# A nanobody against a bacterial HIT family protein

The target is a bacterial HIT family protein, with this sequence: MSNCVFCNISEESIINEYKHFFIIRDSSPVTSLHSLVIPKRHIVSYFECNKNEYEEIPLVLHTQKTELKLTDNSITGFNIGMNIGEDAGQTIFHFHIHIIPRRKGDIDNPRGGIRGVIPDKQKY

The starting nanobody, numbered sequentially along its chain, is: QVQLVESGGALVQPGGSLRLSCAASGFTVSDWGIRWYRQAPGKEREWVAGMISSIGFTSYEDSVKGRFTISRDDARNTVYLQMNSLKPEDTAVYYCNVFNGGRYWGQGTQVTVSS

Folding the sequences together gives this model.
């Protein structure tokens, strides 16, 4: 808890706040405006959410999509996901959802999207 | 330039009501989420209520749910917090807040609930 970077988020880093979640920008962004949805309660994974937290996630994601597009109208898509467990690449053991805005031409051939978690399997 | 100006704070008796206003400029309240916070002396600022303007969703901290109502007037570019059945523990400076390329606060309005 005291060693968790997401339990002690500085007020200046918070870009949005909901009943159960904070929003910050990722400090190592994949794309411009890459954002993290982070529960206020310290839990390790999506599957540890309580009912009220689960119910708020769709509203948070919808709202963040809308506000991101208002901020940058070049955004035309999103990859939204989470890493659960060390073997899936989780490095901070406080649950968080990545929202990664995508734009026309930001890579060649984006087909497959999140399949790229196994790089050789992205394209099909 | 984004600005937020709160008003409507007053001294009231327990059980009373107040309506706070948050007048906004530099952005449109119908497009952006506005949140109300409060800070009692010696305590951290706490989230009280939020309005997700783009989809009309409102949410409230458990201790104020059913007593406080957030609303907006698009013509005046203003968000309101209607506070009913006020309790001494509602005593605080109330702030509105928006994130529009940066996090912006008003200067706050004092609400005191005291017999």
């Amino acid at each position: 808890m005291s060693n968790c970077v997401f339990c002690n988020i500085s007020e200046e880093s918070i870009i949005n706040e909901y009943k159960h979640f904070f929003i910050i920008r990722d400090s190592s962004p994949v794309t411009s405006l890459h954002s993290l949805v982070i529960p206020k309660r310290h839990i390790v994974s999506y599957f540890e959410c309580n009912k009220n937290e689960y119910e708020e996630i769709p509203l948070v994601l919808h709202t963040q999509k809308t506000e991101l597009k208002l901020t940058d109208n070049s955004i035309t898509g999103f990859n939204i996901g989470m890493n659960i467990g060390e073997d899936a690449g989780q490095t901070i053991f406080h649950f968080h959802i990545h929202i990664i805005p995508r734009r026309k031409g930001d890579i060649d051939n984006p087909r497959g999207g999140i399949r790229g978690v196994i790089p050789d399997k992205q394209k099909y | 330039q984004v600005q937020l100006v709160e008003s409507g704070g007053a001294l009231v008796q327990p059980g009373g009501s107040l309506r706070l206003s948050c007048a906004a400029s530099g952005f449109t309240v119908s497009d952006w989420g506005i949140r109300w916070y409060r800070q009692a002396p010696g305590k951290e600022r706490e989230w009280v209520a939020g309005m997700i303007s783009s989809i009309g969703f409102t949410s409230y901290e458990d201790s104020v749910k059913g007593r406080f109502t957030i609303s907006r007037d698009d013509a005046r570019n203003t968000v309101y917090l209607q506070m009913n059945s006020l309790k001494p523990e509602d005593t605080a400076v109330y702030y509105c807040n928006v994130f529009n390329g940066g996090r912006y606060w008003g200067q706050g309005t004092q609400v005191t609930v005291s017999s």

Every structure and outcome here comes from computational prediction, and no binding has been measured.

## CDR1 and the target helix

Round 1 makes the change W32F in CDR1, and the modelled interaction gets much weaker. The binder's Trp32 rests against Glu67 and Leu70 on a target helix, while the Phe variant cannot be placed reliably. Phe is aromatic too, so the broader indole ring may be what this surface needs.

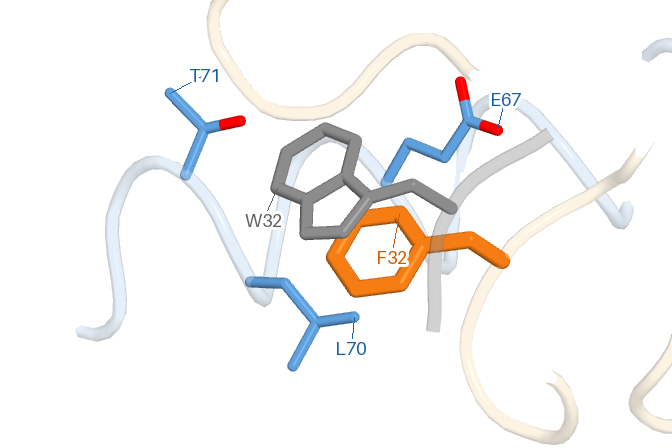
W32F near the target's Glu67, Leu70 and Thr71, with the old side chain gray, the new one orange and target residues blue. In every panel, a dashed line is a polar contact in that particular model; a bond that most other predictions lack is treated as absent in the text.

Round 2 combines W32Y, G33P and R35L in CDR1 with R103K in CDR3, for a large predicted loss. In the starting design, Gly33 hydrogen-bonds through its backbone to the target's Glu67, Arg35 meets target Asn16 and Glu17, and Arg103 reaches Glu11, Ile14 and Glu17. Pro lacks a backbone NH and Leu has no polar tip, but the variant's pose is uncertain and no single change can be blamed.

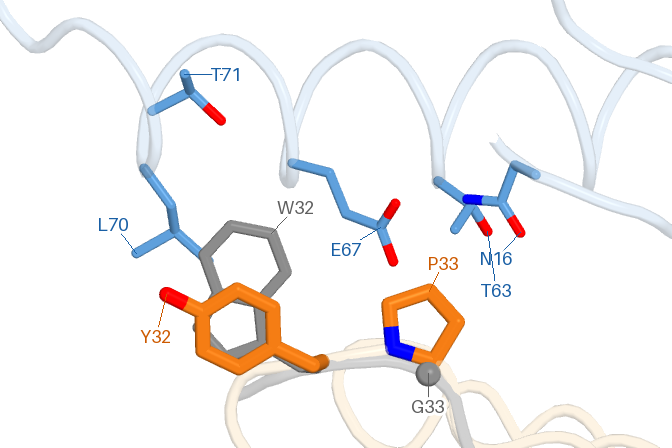
W32Y and G33P, laid onto the earlier design's pose, near target Asn16, Thr63, Glu67 and Leu70.

With W32T alone, round 3 is expected to give a much weaker binder. No dependable pose emerges. Short, branched Thr probably cannot cover the target's Glu67 and Leu70 as Trp does.

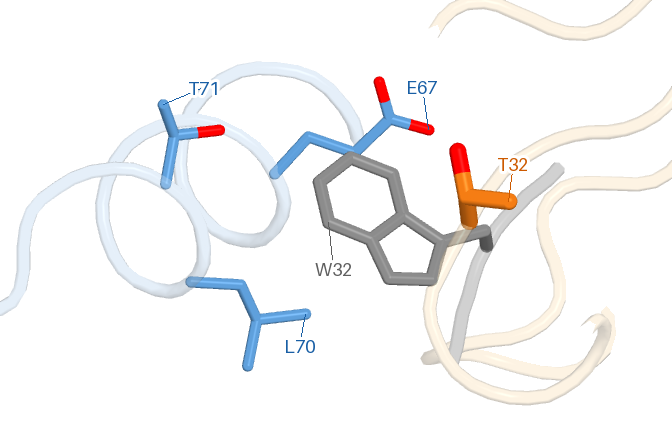
W32T beside target Glu67, Leu70 and Thr71.

## The CDRs across the target's strands and helix

Round 4 tries R35Y, S54N in CDR2 and F99Y in CDR3, and predicted binding falls sharply. Originally, Ser54 grazes the target's Thr66 and Phe99 lies against target Ile15. The new complex is too uncertain to read. Losing Arg35 beside the acidic Glu17 is one possible cause, though this round does not isolate it.

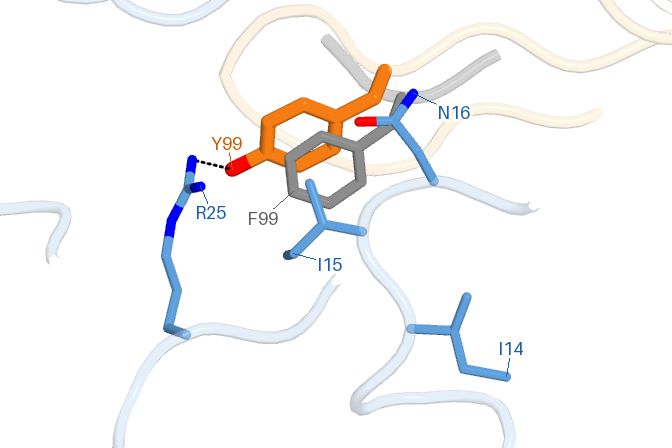
F99Y with target Ile14, Ile15, Asn16 and Arg25.

In round 5, S54G, F57Y and F99L make the modelled interaction weaker. The binder's Phe57, in CDR2, and Phe99 had covered the target's hydrophobic Leu59 and Ile15. With no trustworthy placement for the variant, the cause stays open, and the starting design remains the running best.

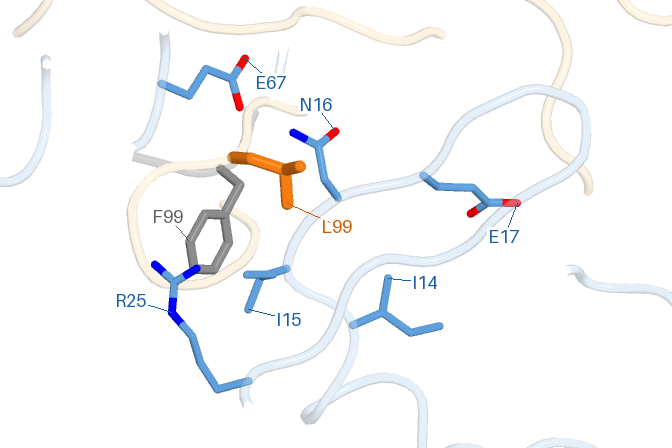
F99L, laid onto the earlier design's pose, near target Ile14, Ile15, Asn16 and Arg25.

Round 6 changes only D31L in CDR1 and brings a predicted gain. Both Asp and Leu merely brush the target's Leu70, so the contacts do not explain it. An uncharged side chain may be more comfortable at this hydrophobic edge. Leu31 enters the running best.

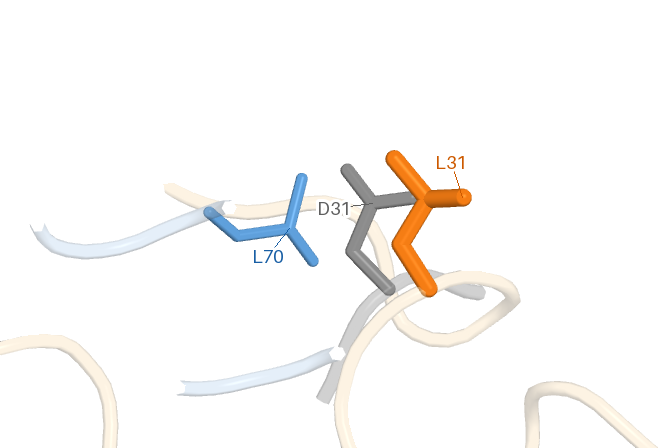
D31L next to target Leu70.

Round 7 introduces I52V and S59A in CDR2 along with F99N and R103I, and the result is expected to be a far weaker binder. In the running best, Ile52 contacts the target's Tyr18 and Thr63, Ser59 contacts Lys19, and Phe99 contacts Ile15 and Asn16. Arg103 hydrogen-bonds to the backbone of target Glu11 and Ile14, which an Ile side chain cannot do. The variant has no clear pose, and any of these changes could contribute.

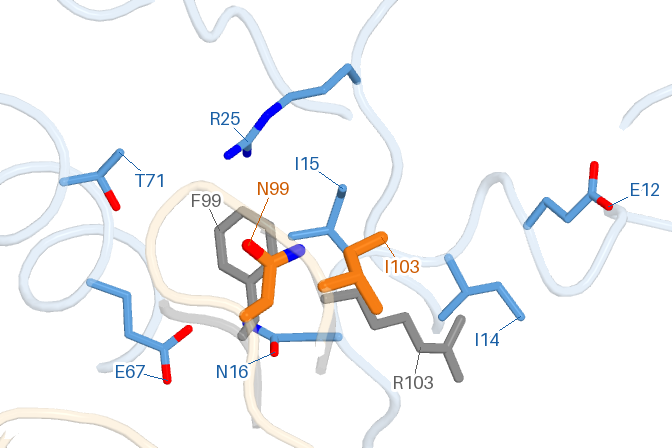
F99N and R103I near target Glu12, Ile14, Ile15 and Asn16.

Round 8 brings together I52L, S54V and F99Y, and the modelled interaction gets stronger. Leu52 keeps the target's Tyr18 and trades Thr63 for Leu59. Val54 settles against Thr66, which Ser only skimmed, and Tyr99 adds Ile14 to its contacts with Ile15 and Asn16. Fuller nonpolar contact is a plausible reason, with the credit shared. All three changes are carried forward, and they show that Tyr99, also present in round 4, is acceptable in other company.

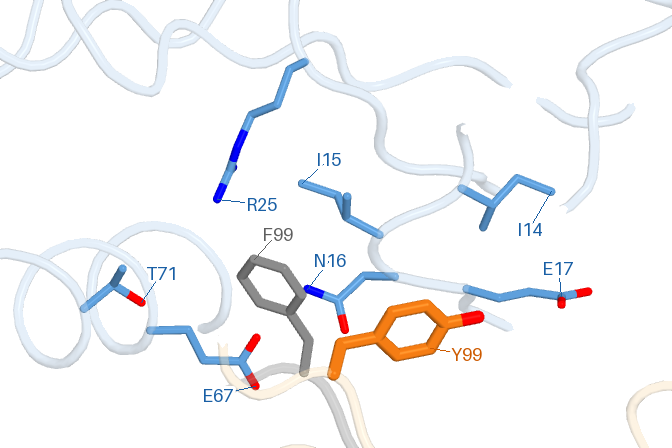
F99Y among target Ile14, Ile15, Asn16 and Arg25.

L31K, in round 9, gives a predicted loss. Lys makes the same glancing contact with the target's Leu70, so again the contacts say little. Leu has now outperformed both an acidic and a basic residue, which suggests a preference for nonpolar character here.

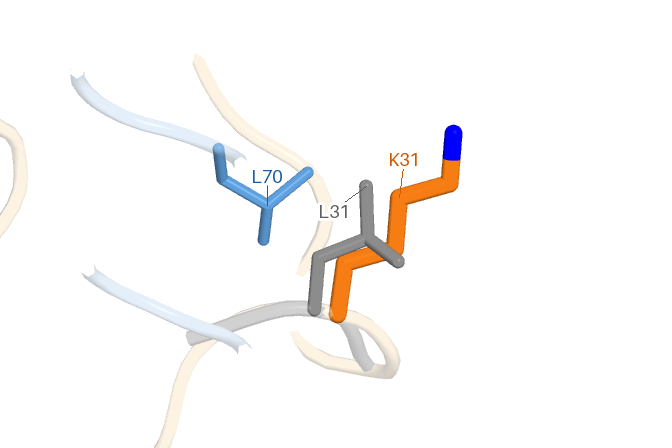
L31K next to target Leu70.

## Around the target's Glu17 and Glu67

Round 10 tests R35H, which is expected to be a weaker binder. The binder's Arg35 hydrogen-bonds to the target's Asn16 and to the backbone of Glu17, whereas His keeps only the Asn16 bond. Elsewhere, Arg103 gains a salt bridge to Glu17 and Leu52 loses touch with target Leu59. Shorter and mostly neutral, His seems to lack the reach or charge that suits this spot.

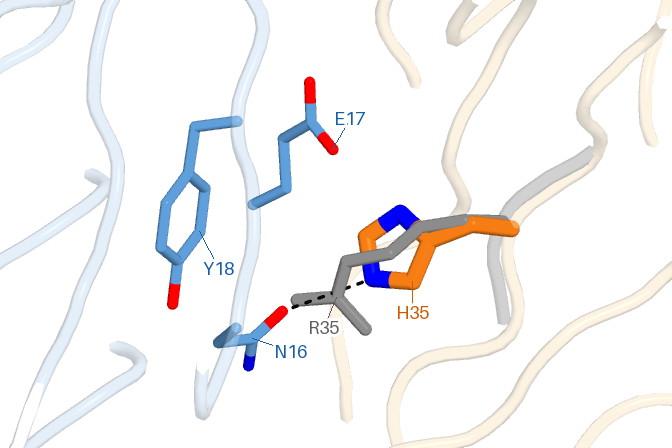
R35H beside target Asn16, Glu17 and Tyr18.

In round 11, L31Q, S53G in CDR2 and Y99E together produce a large predicted loss. Ser53 had sat lightly by the target's Thr63 and Glu67, and Tyr99 against Ile14, Ile15 and Asn16. Glu would bring a charge to that largely hydrophobic patch, and Gln removes the favored Leu31. These are only possibilities, since the variant's position is unresolved.

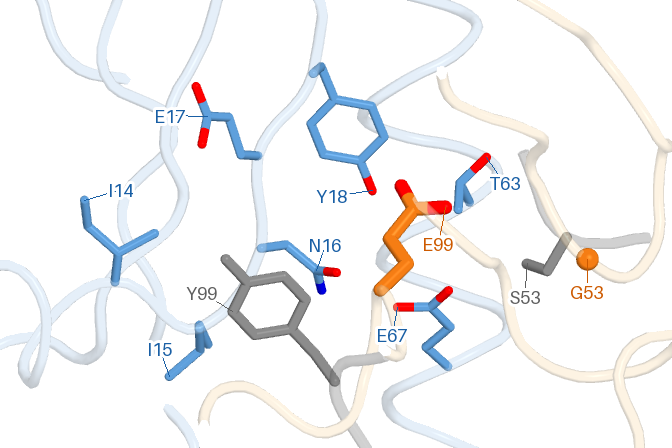
Y99E and S53G, laid onto the earlier design's pose, near target Ile15, Asn16, Thr63 and Glu67.

Round 12 makes G33S, and the modelled interaction strengthens. Ser keeps the backbone hydrogen bond to the target's Glu67 and adds another through its hydroxyl, while the binder's Arg103 gains contact with target Glu11. A small donor beside a carboxylate is a likely explanation for the gain. Ser33 joins the running best.

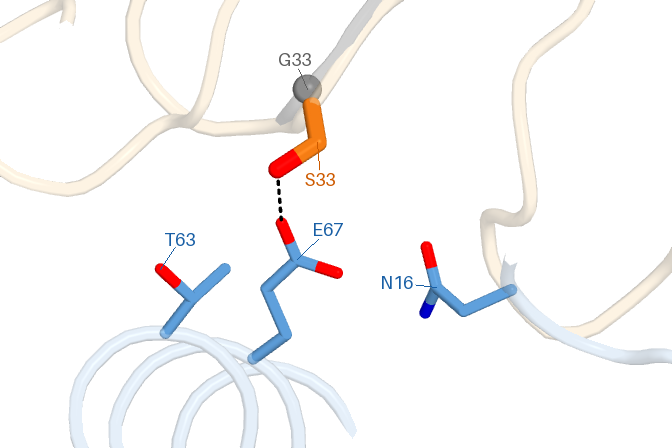
G33S with target Asn16, Thr63 and Glu67.

Round 13 installs Asn through W32N, S33N and V54N, and predicted binding drops steeply. The changes remove the indole over the target's Leu70, the hydroxyl bonded to Glu67 and a nonpolar contact that now lies at His62. No reliable pose is found. Given rounds 1 and 3, losing Trp32 could be enough by itself.

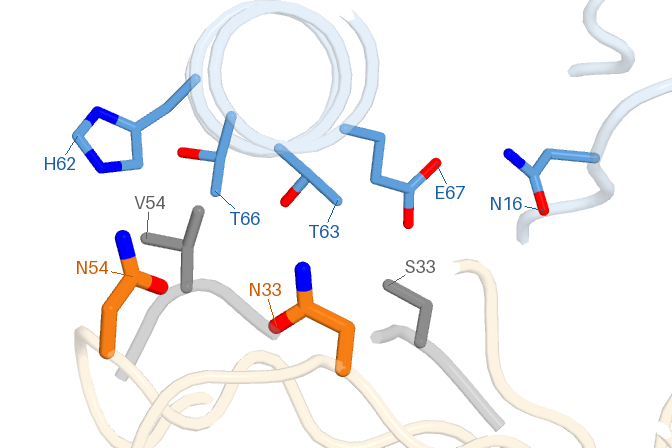
S33N and V54N near target His62, Thr63, Thr66 and Glu67.

The pair W32K and S33R, in round 14, is expected to make a much weaker binder. Positive charges might seem a match for the target's Glu67, yet the model finds no convincing arrangement. Charge apparently does not make up for the fit of Trp32 and Ser33, although the two changes cannot be separated.

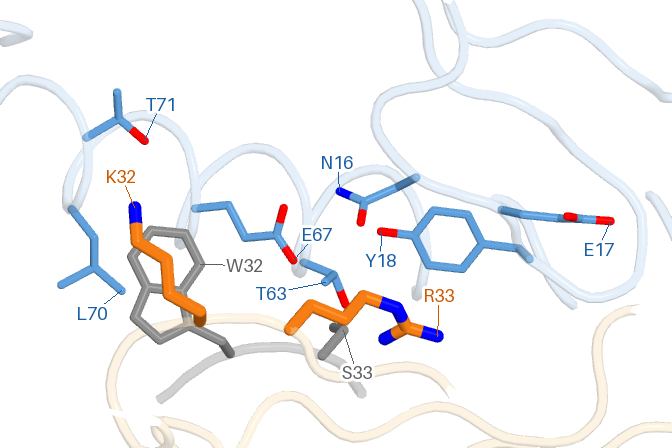
S33R and W32K near target Thr63, Glu67, Leu70 and Thr71.

Round 15 tries R35D, with a large predicted loss. Arg hydrogen-bonds to the target's Asn16 and lies along Glu17, but Asp loses the bond and hardly reaches Glu17. It also sets a negative charge near an acidic residue, which may be why the loss is larger than with His.

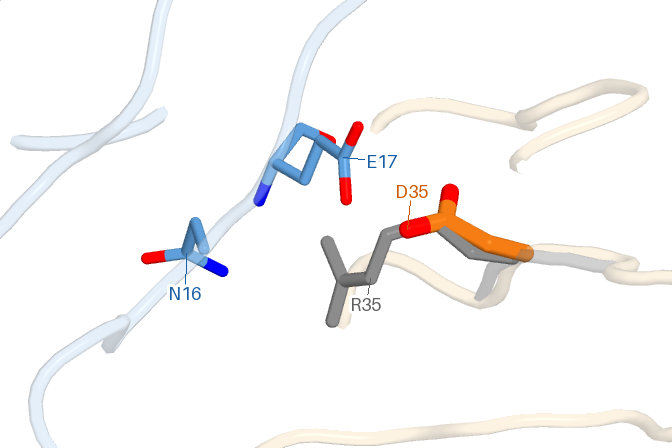
R35D beside target Asn16 and Glu17.

## CDR3 and the neighboring loops

Round 16 combines W32Y, L52V and Y99W, and the modelled interaction gets far weaker. Tyr32 retains the target's Leu70 but loses Glu67, and Val52 leaves Tyr18 for Leu59 and Thr63. Trp99 spreads from Ile15 to Arg25 and Thr71, while the binder's Arg103 shifts its packing from Glu11 to Ile14. The new contacts evidently do not offset what is lost, perhaps chiefly at position 32.

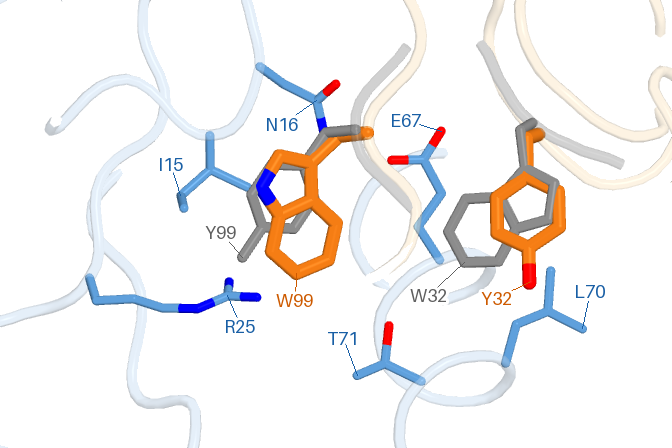
Y99W and W32Y with target Ile15, Arg25, Glu67, Leu70 and Thr71.

In round 17, I34M in CDR1 and R103K yield a predicted gain. Neither Ile34 nor Met34 makes lasting contact with the target. Lys103 gives up Arg's packing against target Glu11 and Glu12, but keeps the hydrogen bond to the Glu11 backbone, adds one to the Ile14 backbone and forms a salt bridge with Glu11. Its compact ammonium group may fit this loop better, though an indirect effect of Met34 is possible. Both changes pass into the running best.

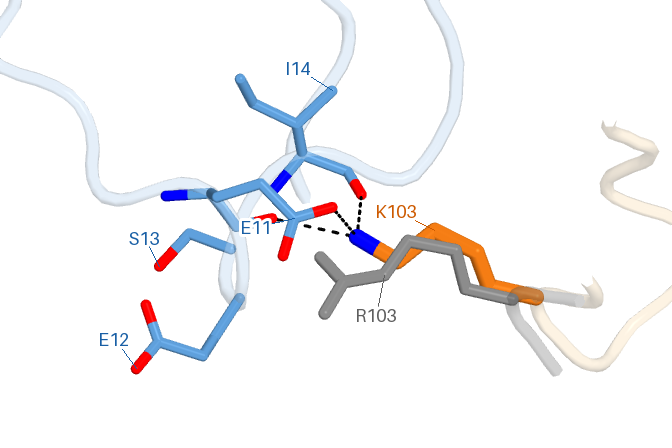
R103K against target Glu11, Glu12, Ser13 and Ile14.

Round 18 makes W32H, V54T, F57Y and Y99I, and the variant is expected to be a far weaker binder. Beforehand, Val54 contacts the target's His62 and Thr66, Phe57 covers Leu59, and Tyr99 touches Ile15 and Asn16 while hydrogen-bonding to Arg25. The new pose is too doubtful to interpret, but the outcome matches every other variant lacking Trp32.

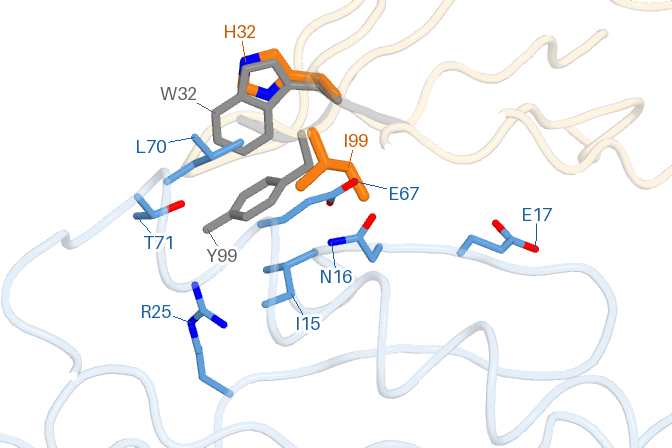
Y99I and W32H, laid onto the earlier design's pose, near target Ile15, Arg25, Glu67 and Leu70.

Round 19 changes I55L and F57Y in CDR2 with Y99V and N100V in CDR3, and the modelled interaction gets stronger. Tyr57 stays against the target's Leu59, while Leu55 loses Ile's faint contact there. Val99 keeps Ile15 but gives up Asn16 and Arg25, and position 100 has no consistent target contact before or after. The binder's Arg35 also loses its hydrogen bond to Asn16. The contacts do not account for the gain, and all four changes are kept as a group.

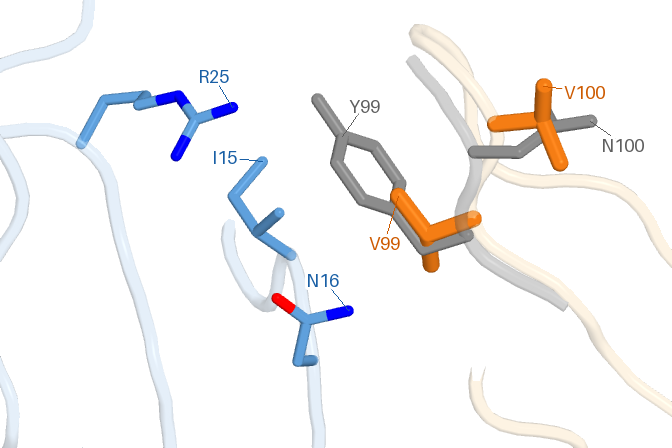
Y99V and N100V near target Ile15, Asn16 and Arg25.

## The whole interface

The overall best is the design from round 19, which has a confidently modelled interface and is expected to be a much stronger binder than the start. It carries D31L, G33S, I34M, I52L, S54V, I55L, F57Y, F99V, N100V and R103K.

Its sequence is: QVQLVESGGALVQPGGSLRLSCAASGFTVSLWSMRWYRQAPGKEREWVAGMLSVLGYTSYEDSVKGRFTISRDDARNTVYLQMNSLKPEDTAVYYCNVVVGGKYWGQGTQVTVSS

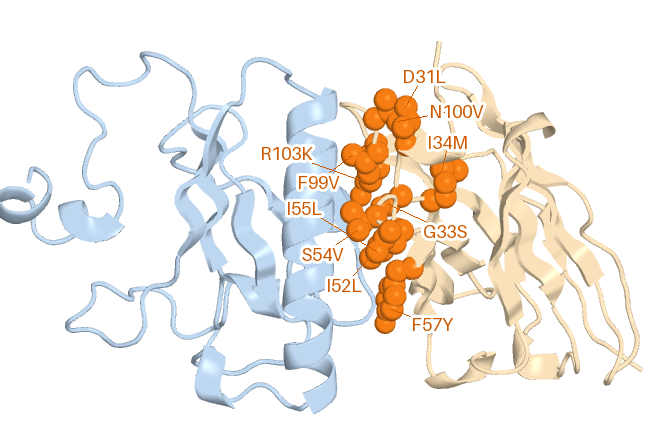
The final complex, with the target pale blue, the binder pale orange and side chains that differ from the start as orange spheres.

Along the target's helix, the predictions favor Trp32 over Glu67 and Leu70, a small hydrogen-bond donor at binder position 33 for Glu67, and nonpolar Leu at position 31. Ser53 also bonds to Glu67. In the best-performing CDR2, Leu52 meets the target's Tyr18, Val54 meets His62 and Thr63, and an aromatic ring at position 57 covers Leu59, though none of these was tested alone.

Along the target's strands and adjoining loops, the predictions favor long, positive Arg35 beside Asn16 and Glu17, and a basic residue at position 103, Lys in the best design, bonding to the backbone of Glu11 and Ile14. Position 99 supplies a hydrophobic surface for Ile15 and need not be aromatic. The binder's framework, never varied, also contributes: Tyr37 hydrogen-bonds to Glu17, Trp47 lies across Glu17 to Lys19, the Tyr60 backbone bonds to Lys19, and Arg45 and Asp62 form salt bridges with Glu11 and Lys19 respectively.

The predictions argue most clearly against replacing Trp32, even with another aromatic residue, against a shorter or acidic side chain at position 35, and against a charge at position 31. Larger side chains at position 33 and strongly polar ones at position 99 appear only in losing combinations, so the case against them is less certain.